Substitutions in an antibody Fv designed against a plasmid stabilization protein

A helical aspartate stands out on the target, a plasmid stabilization protein from Actinomycetes: arginine, tyrosine and serine side chains of the starting antibody all converge on it. The surrounding site is largely helical and mixes polar and hydrophobic surface. All structures and outcomes here are computed by structure prediction, and no binding has been measured.

Target sequence: MSYSVLFRHNAERDAERAQDWYSLHAPEQVDRFTDDLAATITSIRQSPYAFRVLRRDARRAALRIFPYLVWYRIHDELQVIEVLAVVHQRQEHERLQSHLD

Starting Fv: VH: EVQLQQSGAELVRPGASVKLSCTASGFTFTSRYLHWVKQRPEQGLEWIGRIYPSSGSTRYAPKFQDKATITADTSSNTAYLQLSSLTSEDTAVYYCTRNLSPWMNVMDYWGQGTTLTVSS VL: DIQMTQTTSSLSASLGDRVTISCRASQDILYELNWYQQKPDGTVKLLIYYDTDLQSGVPSRFSGSGSGTDYSLTISNLEQEDIATYFCQQGLRRPLTFGGGTKVEIK

Predicted structure:
């Protein structure tokens, strides 16, 4: 049975902002970023528990090519993976503080 | 409300070119890929390609690489499909559609379709 | 390219029937399987994405299931408005590819 994927509103906006940034500054990279994110989401869906819990019940998966991280949570009873954030590696500390607040 | 409004039916002769249009409303045009899909009777649905409007980046199915050109005008929220060197095989209904999210190959809203007839 | 096959091109069923439509991929598509409904007037709507996720506004009588290469769409209680052609589509790899469609008719 596969897990549904639900993006938090802020996580959707994180991903859209990343794509918008590449569209403006490195347009040739937009498709590659989108593919990398999609592949990462697929990997999470296939093996939700492959990435260890790092904070509370949140887990983290890194994109293969681009310096971004997908933070997610598993809701086993609902069979849902909740994507909490899509953040650049350099912004991780600020994002974690926001989540703890 | 999301809408994709396509241009009207076209009747053209073999060898000509045609440019079909798809005007988007109800969402941020530059935040989604726009896709084009061909449907011939008995042949089903064929994905032609897609564009990311803010960057102009395109991808095509191999069989359409030399047939189709996809463009977008962000000032008018309109995507275009140009088909060249038309033959009877190009007679079809053409749909524009958008993806649910940029990283998902899921087409959540479809235009009404444009009928193209190529006839000598 | 990933080939998508719907071996049943049409089926007839009675109102209230449970209808199942099959779709097979030429290789594992990792649940990246979507279902679309095309009404007789040509209108196309997304029903289900990622095998089991129901699109907003789609009645709960529609459900998806499957894994690997074999997927199905089920209509648990066929209604008049469900007369349509149903297409599966894989989203794992470009080019995106569709099944040949299954037309559902009322007996």
């Amino acid at each position: 049975m596969s897990y549904s994927v639900l993006f938090r509103h802020n996580a959707e906006r994180d991903a859209e902002r990343a794509q918008d940034w590449y569209s403006l500054h490195a347009p040739e990279q937009v498709d590659r970023f989108t593919d990398d994110l999609a592949a990462t989401i697929t990997s999470i869906r296939q093996s939700p528990y492959a990435f260890r819990v790092l904070r509370r019940d949140a887990r983290r998966a890194a994109l293969r090519i681009f310096p971004y991280l997908v933070w997610y949570r598993i809701h086993d009873e609902l069979q849902v993976i909740e994507v909490l954030a899509v953040v650049h590696q350099r912004q991780e500390h600020e994002r974690l503080q926001s989540h703890l607040d | 409300e999301v809408q994709l409004q396509q241009s009207g039916a076209e009747l053209v002769r073999p060898g000509a070119s045609v440019k079909l249009s798809c005007t988007a409303s109800g969402f941020t045009f530059t935040s989604r890929y726009l896709h084009w899909v061909k449907q011939r009777p008995e042949q089903g649905l064929e994905w032609i390609g897609r564009i990311y409007p803010s960057s102009g980046s395109t991808r095509y199915a191999p069989k359409f690489q030399d047939k189709a050109t996809i463009t977008a005008d962000t000032s008018s929220n309109t995507a275009y499909l140009q088909l060249s060197s038309l033959t009877s095989e190009d007679t079809a209904v053409y749909y524009c559609t958008r993806n649910l999210s940029p990283w998902m190959n899921v087409m959540d809203y479809w235009g009404q379709g444009t009928t193209l007839t190529v006839s000598s | 390219d990933i080939q998508m096959t719907q071996t049943t091109s049409s089926l007839s069923a009675s109102l209230g029937d449970r209808v199942t439509i099959s779709c097979r991929a030429s290789q594992d598509i990792l649940y990246e399987l979507n279902w679309y409904q095309q009404k007789p007037d040509g209108t196309v709507k997304l029903l289900i994405y990622y095998d089991t996720d129901l699109q907003s506004g789609v009645p709960s009588r529609f459900s998806g299931s499957g894994s690997g290469t074999d997927y199905s769409l089920t209509i648990s209680n066929l209604e008049q408005e469900d007369i349509a052609t149903y297409f599966c589509q894989q989203g794992l790899r470009r080019p995106l590819t569709f099944g040949g469609g299954t037309k559902v008719e009322i007996k």

Antibody residues carry H: for the heavy chain or L: for the light chain, numbered sequentially along each. Target residues, such as that aspartate, D31, have no prefix. Each trial is compared with the parent sequence, the best design up to that point.

Trial 1 introduces H:S55G/H:P102I/L:E32H, and predicted affinity rises. In CDR-H3, isoleucine keeps the proline's contact with Q19 and also reaches A15, plausibly covering more of the helix. Glycine in CDR-H2 gives up the serine's packing on S23 and P27, while histidine in CDR-L1 preserves the hydrogen bond to T42. H:Y33 and H:Y52 also engage Q19, and H:S57 loses its bond to D31. The substitutions cannot be credited separately, and all enter the parent sequence.

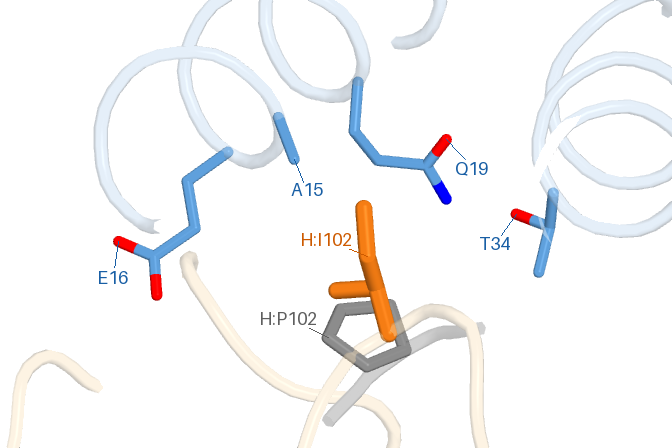
H:P102I near A15, E16 and Q19, with the old side chain in gray, the new one in orange and target residues in blue. Only one of the repeated predictions is pictured each time, with dashes for its possible hydrogen bonds; the discussion ignores those that don't recur across predictions.

In trial 2, H:Y33L/H:T58N/L:R94Y comes out far behind in the prediction, with no reliable binding mode. In the parent sequence, H:Y33 hydrogen-bonds to Q19, D31 and T34, L:R94 forms a salt bridge with D35, and H:T58 only grazes D31. Losing the ring or the charge seems the likelier cause, although neither is isolated.

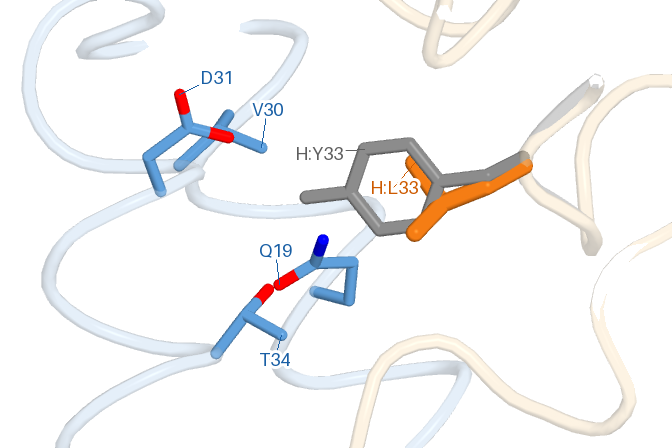
H:Y33L near Q19, V30, D31 and T34, with the variant laid onto the earlier design's pose.

Trial 3, H:S54L/H:G55H, underperforms severely in silico and yields no trustworthy complex. Leucine cannot reproduce the side-chain hydrogen bond from H:S54 to S23, and histidine adds bulk where glycine just brushes that residue. This part of CDR-H2 may have little room for such a pair.

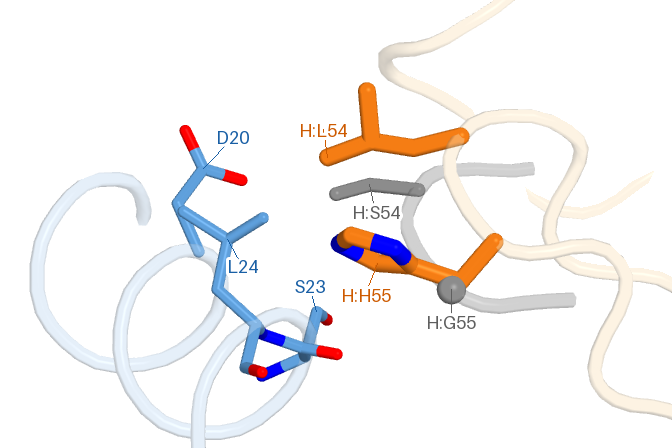
H:S54L/H:G55H near D20, S23 and L24.

With H:I102F in trial 4, predicted affinity falls. Phenylalanine rests on A15 and Q19 just as isoleucine does, but the neighboring H:W103 trades contact with A15 for I41. The larger ring may nudge the tryptophan from a better position.

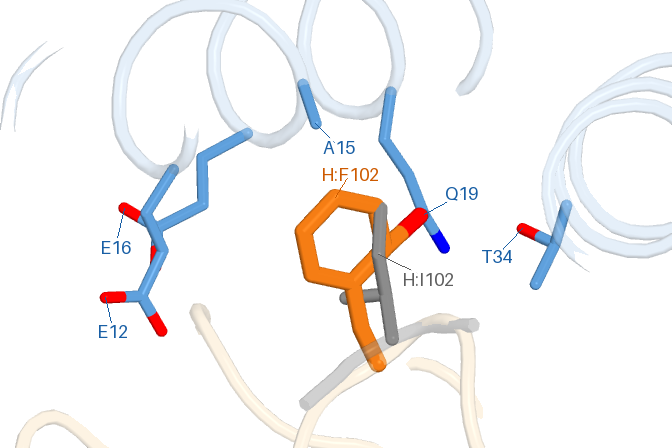
H:I102F near E12, A15, E16 and Q19.

Trial 5 makes L:L30N in CDR-L1 and comes out ahead in the prediction. Leucine lies against T42 and Q46, whereas asparagine hydrogen-bonds to Q46, suggesting that a compact amide suits this polar surface. In CDR-L2, L:Y50 moves its hydrogen bond from R45 to Q46, and L:D53 exchanges its bond to S4 for a salt bridge with R45. L:R94 gains contact with D31 as H:Y33 loses its bond there. L:N30 is carried forward.

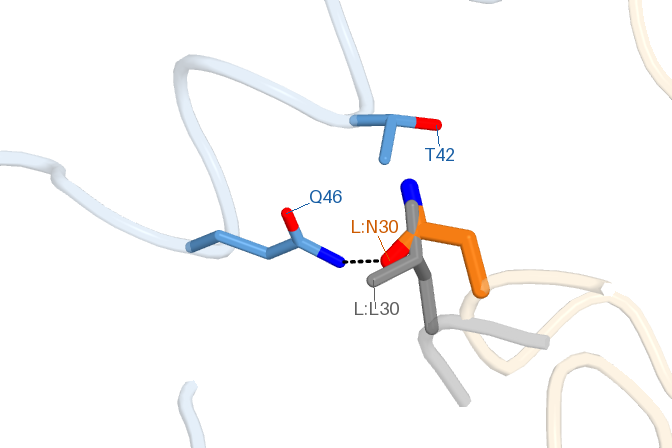
L:L30N beside T42 and Q46.

In trial 6, L:N30R makes predicted affinity fall sharply. Arginine still hydrogen-bonds to Q46, so the contacts do not explain the loss. Its length, or a positive charge close to R45, may be unfavorable.

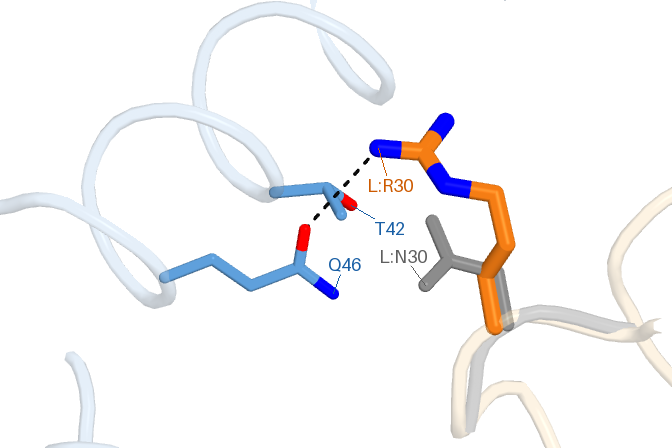
L:N30R beside T42 and Q46.

The H:S54N/L:Y31M variant of trial 7 underperforms in silico. Asparagine retains the backbone hydrogen bond to S23 and adds a bond to D20. Methionine makes no lasting contact where tyrosine skims Q46, and L:Y50 loses its bond to Q46. The cost may lie in the light chain, but the trial cannot separate the substitutions.

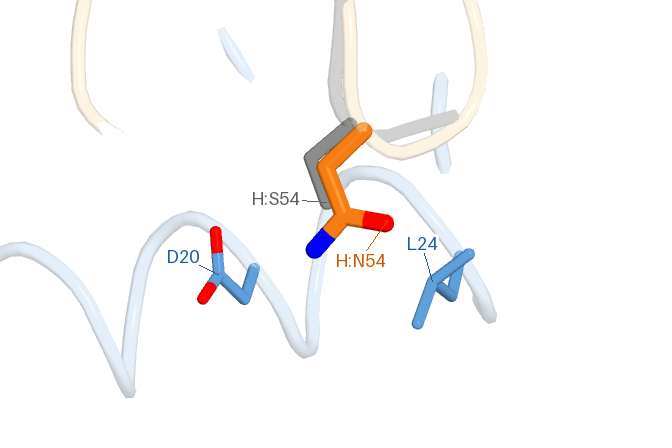
H:S54N near D20 and L24.

Trial 8 tests H:Y52P, which comes out far behind in the prediction and cannot be placed confidently on the target. The tyrosine lies across Q19, D20 and S23 and hydrogen-bonds to D20. Proline offers neither that reach nor a polar group, and may also distort CDR-H2.

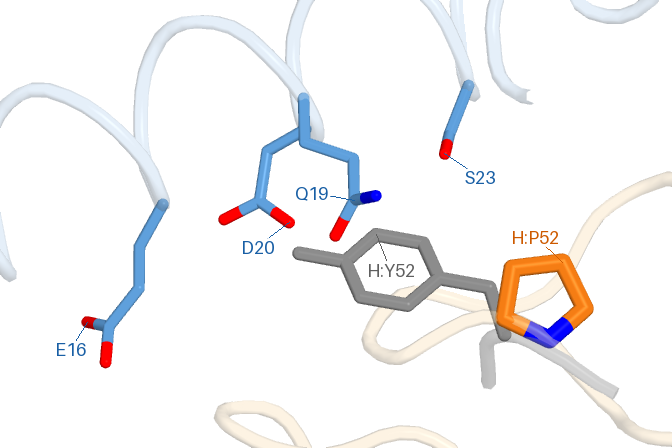
H:Y52P near Q19, D20 and S23.

H:Y52Q, in trial 9, leaves predicted affinity essentially unchanged. Glutamine gives up D20 but both contacts and hydrogen-bonds to Q19 and S23. H:G55 replaces H:S54 in the backbone bond to S23, H:S57 bonds to the P27 backbone, and H:Y33 regains D31. Reach with a polar tip thus appears sufficient without a ring. The parent sequence keeps tyrosine.

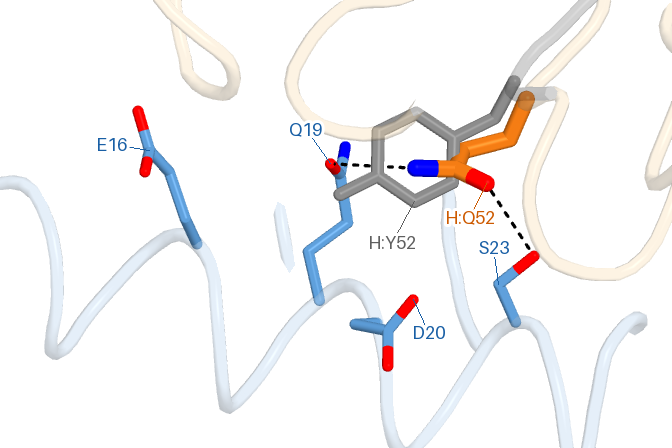
H:Y52Q near Q19, D20 and S23.

Predicted affinity falls steeply with H:R32S in trial 10. The CDR-H1 arginine forms a salt bridge with E16, whereas the short, neutral serine makes no persistent contact. The distant bond between L:Y50 and Q46 also disappears. The charge pair probably anchors this end of the interface.

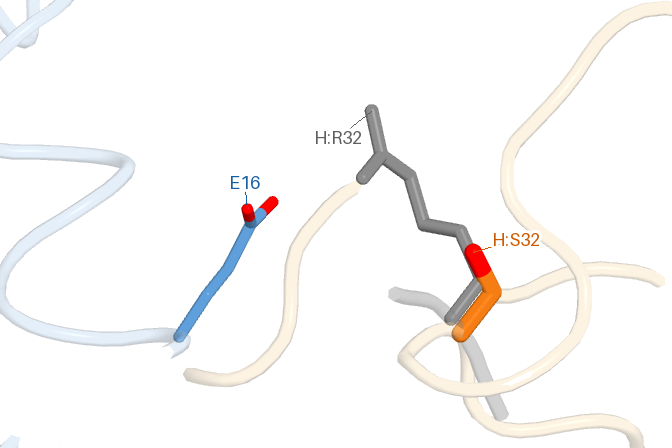
H:R32S beside E16.

Trial 11 combines H:Y52S/H:G55S/H:I102P and underperforms by a wide margin in silico. The antibody adopts a different pose, in which neither serine holds the target and proline meets E12 and E16 instead of A15 and Q19. The starting design already has H:S55 and H:P102, so shortening H:Y52 is a plausible, though unisolated, cause of the shift.

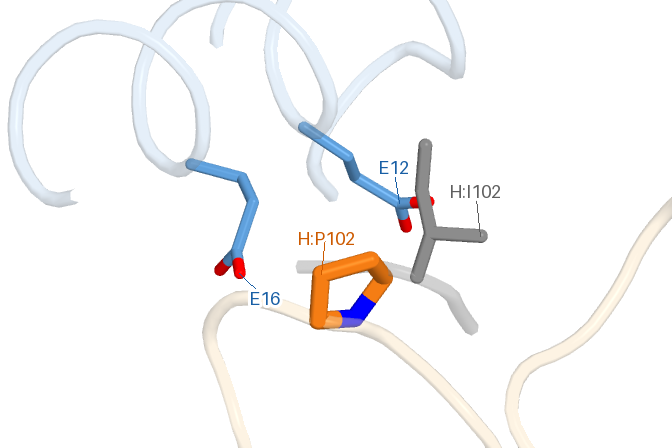
H:I102P near E12 and E16, with the old binder laid onto the new pose.

L:N30W comes out far behind in the prediction in trial 12. Tryptophan leans on Q46 without the asparagine's hydrogen bond, and L:Y50 loses its own bond to Q46. Bonds regained by H:Y33 to D31 and L:D53 to S4, and contact between H:W103 and E12, do not compensate. Taken with leucine and arginine, this suggests that the position favors a side chain both small and polar.

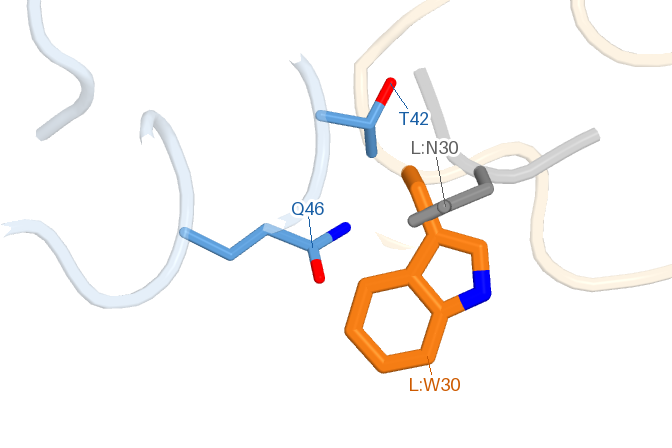
L:N30W beside T42 and Q46.

In trial 13, H:G55S/H:W103D/L:H32Q brings a large fall in predicted affinity, and no dependable pose remains. H:W103 fills a hydrophobic patch formed by F7, A15, L37 and A38, where a short, charged aspartate would be costly to bury. That is the likeliest explanation, although the histidine that contacts T42 and the glycine beside S23 and L24 change too.

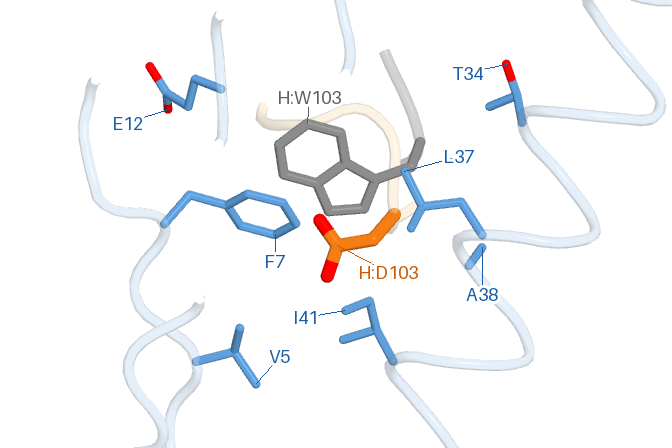
H:W103D near F7, L37, A38 and I41.

Trial 14, H:Y52M/H:G55S/L:Y50F, also underperforms heavily in silico, leaving the binding mode unresolved. Methionine lacks the hydroxyl that H:Y52 offers D20, phenylalanine lacks the one that L:Y50 offers Q46, and serine again replaces glycine. The missing polar tips could account for the result, but their shares are unknown.

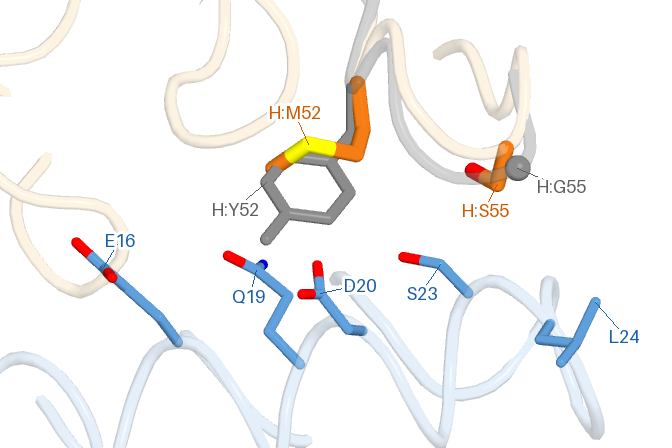
H:Y52M/H:G55S near Q19, D20, S23 and L24.

With H:R59Y in trial 15, the variant comes out about level in the prediction. The salt bridge from CDR-H2 to D31 gives way to a glancing contact. It may be dispensable because H:R50 still pairs with that aspartate. Arginine stays in the parent sequence.

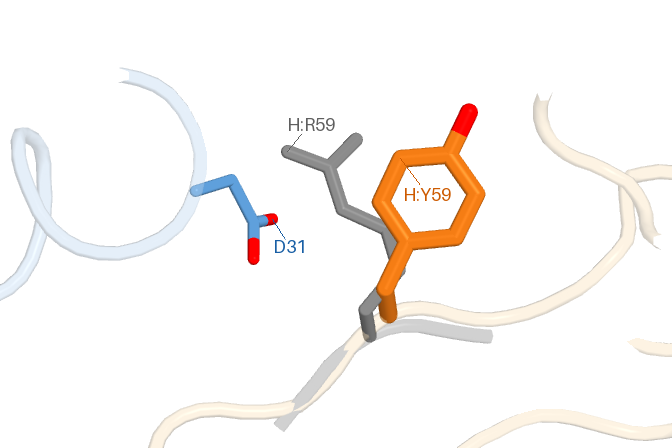
H:R59Y beside D31.

Trial 16 introduces H:S31F/H:R50T/H:S54G, and predicted affinity falls drastically, with no credible placement of the antibody. Threonine cannot maintain the salt bridge from H:R50 to D31, phenylalanine adds bulk where serine lightly meets E16, and glycine may loosen the loop that bonds to S23. Any of these could contribute.

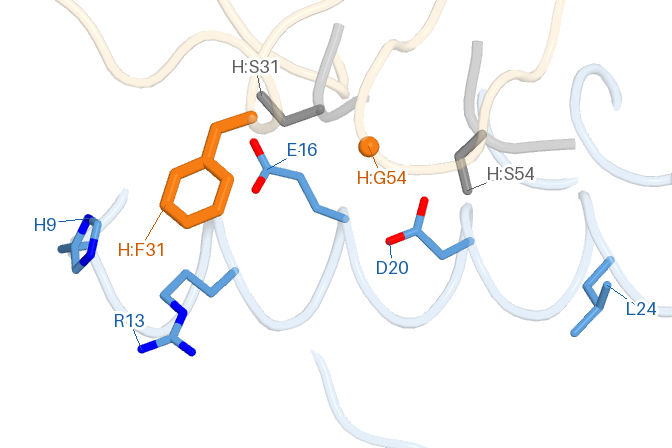
H:S31F/H:S54G near R13, E16, D20 and L24.

The H:S54R/H:G55S/L:T52S variant comes out behind in the prediction in trial 17. Arginine replaces the backbone bond to S23 with a salt bridge to D20, H:S55 settles against S23, and L:S52 stays marginal near S2. L:Y50 gains contact with T42, but L:H32 loses its packing there and H:Y33 loses its bond to T34. These losses may outweigh the new charge pair.

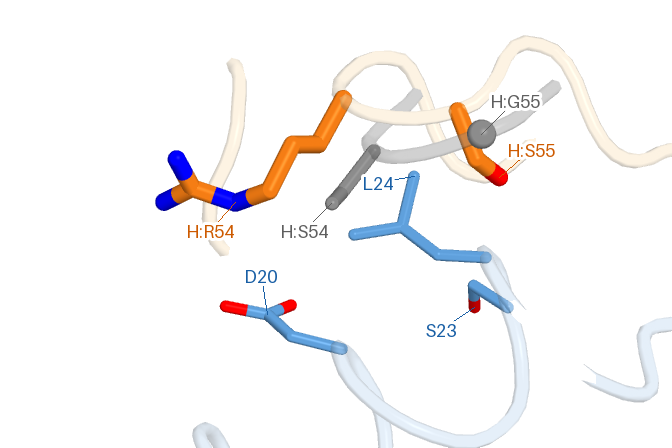
H:S54R/H:G55S near D20, S23 and L24.

Trial 18, H:Y33F/H:S57N, outperforms the parent sequence in silico. Phenylalanine gives up the tyrosine's hydrogen bonds to Q19 and T34 but lies against V30 and T34. Where serine only skirts S23, P27 and V30, asparagine bonds to the P27 backbone and contacts V30. Closer coverage of this helix may explain the gain, which belongs to the pair, and both substitutions are kept.

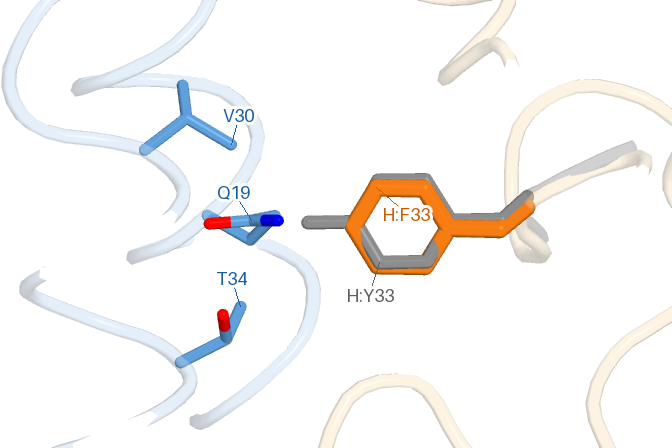
H:Y33F near Q19, V30 and T34.

The best design overall carries H:Y33F/H:S55G/H:S57N/H:P102I/L:L30N/L:E32H. It comes out far ahead of the starting design in the prediction, and its interface is modelled with confidence.

Final Fv: VH: EVQLQQSGAELVRPGASVKLSCTASGFTFTSRFLHWVKQRPEQGLEWIGRIYPSGGNTRYAPKFQDKATITADTSSNTAYLQLSSLTSEDTAVYYCTRNLSIWMNVMDYWGQGTTLTVSS VL: DIQMTQTTSSLSASLGDRVTISCRASQDINYHLNWYQQKPDGTVKLLIYYDTDLQSGVPSRFSGSGSGTDYSLTISNLEQEDIATYFCQQGLRRPLTFGGGTKVEIK

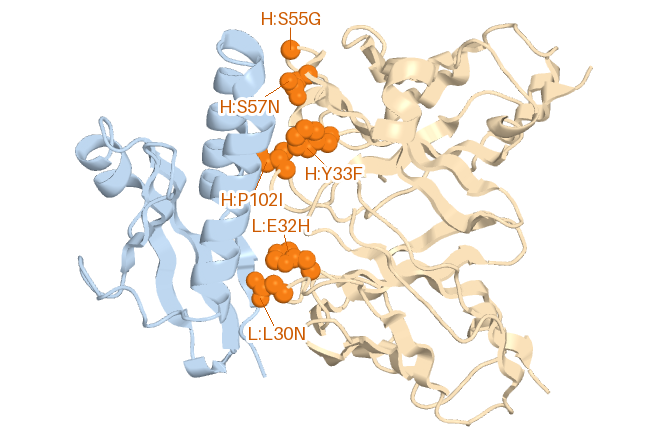
The whole final complex, with the target in pale blue, the binder in pale orange and side chains that differ from the start as orange spheres.

Against this target, the predictions favor a hydrophobic center surrounded by matched polar contacts. H:W103 covers F7, A15, L37 and A38, with isoleucine preferred over phenylalanine beside it at H:102. Arginines meet the acidic residues: H:R32 at E16, the best-supported pairing, H:R50 at D31, and L:R94 at D31 and D35, while H:R59 appears replaceable. H:52 suits a long side chain with a polar tip, tyrosine or glutamine, and H:F33 with H:N57 suits the P27 to T34 stretch. In the light chain, a small amide at L:30 faces Q46, alongside L:Y50, with L:H32 on T42 and L:D53 on R45.

The predictions disfavor large side chains at L:30, proline at H:52 and loss of the arginine at H:32. On weaker evidence, drawn from combined substitutions, they also argue against a charge in place of H:W103, removal of H:R50 or L:R94, and bulk at H:54 and H:55.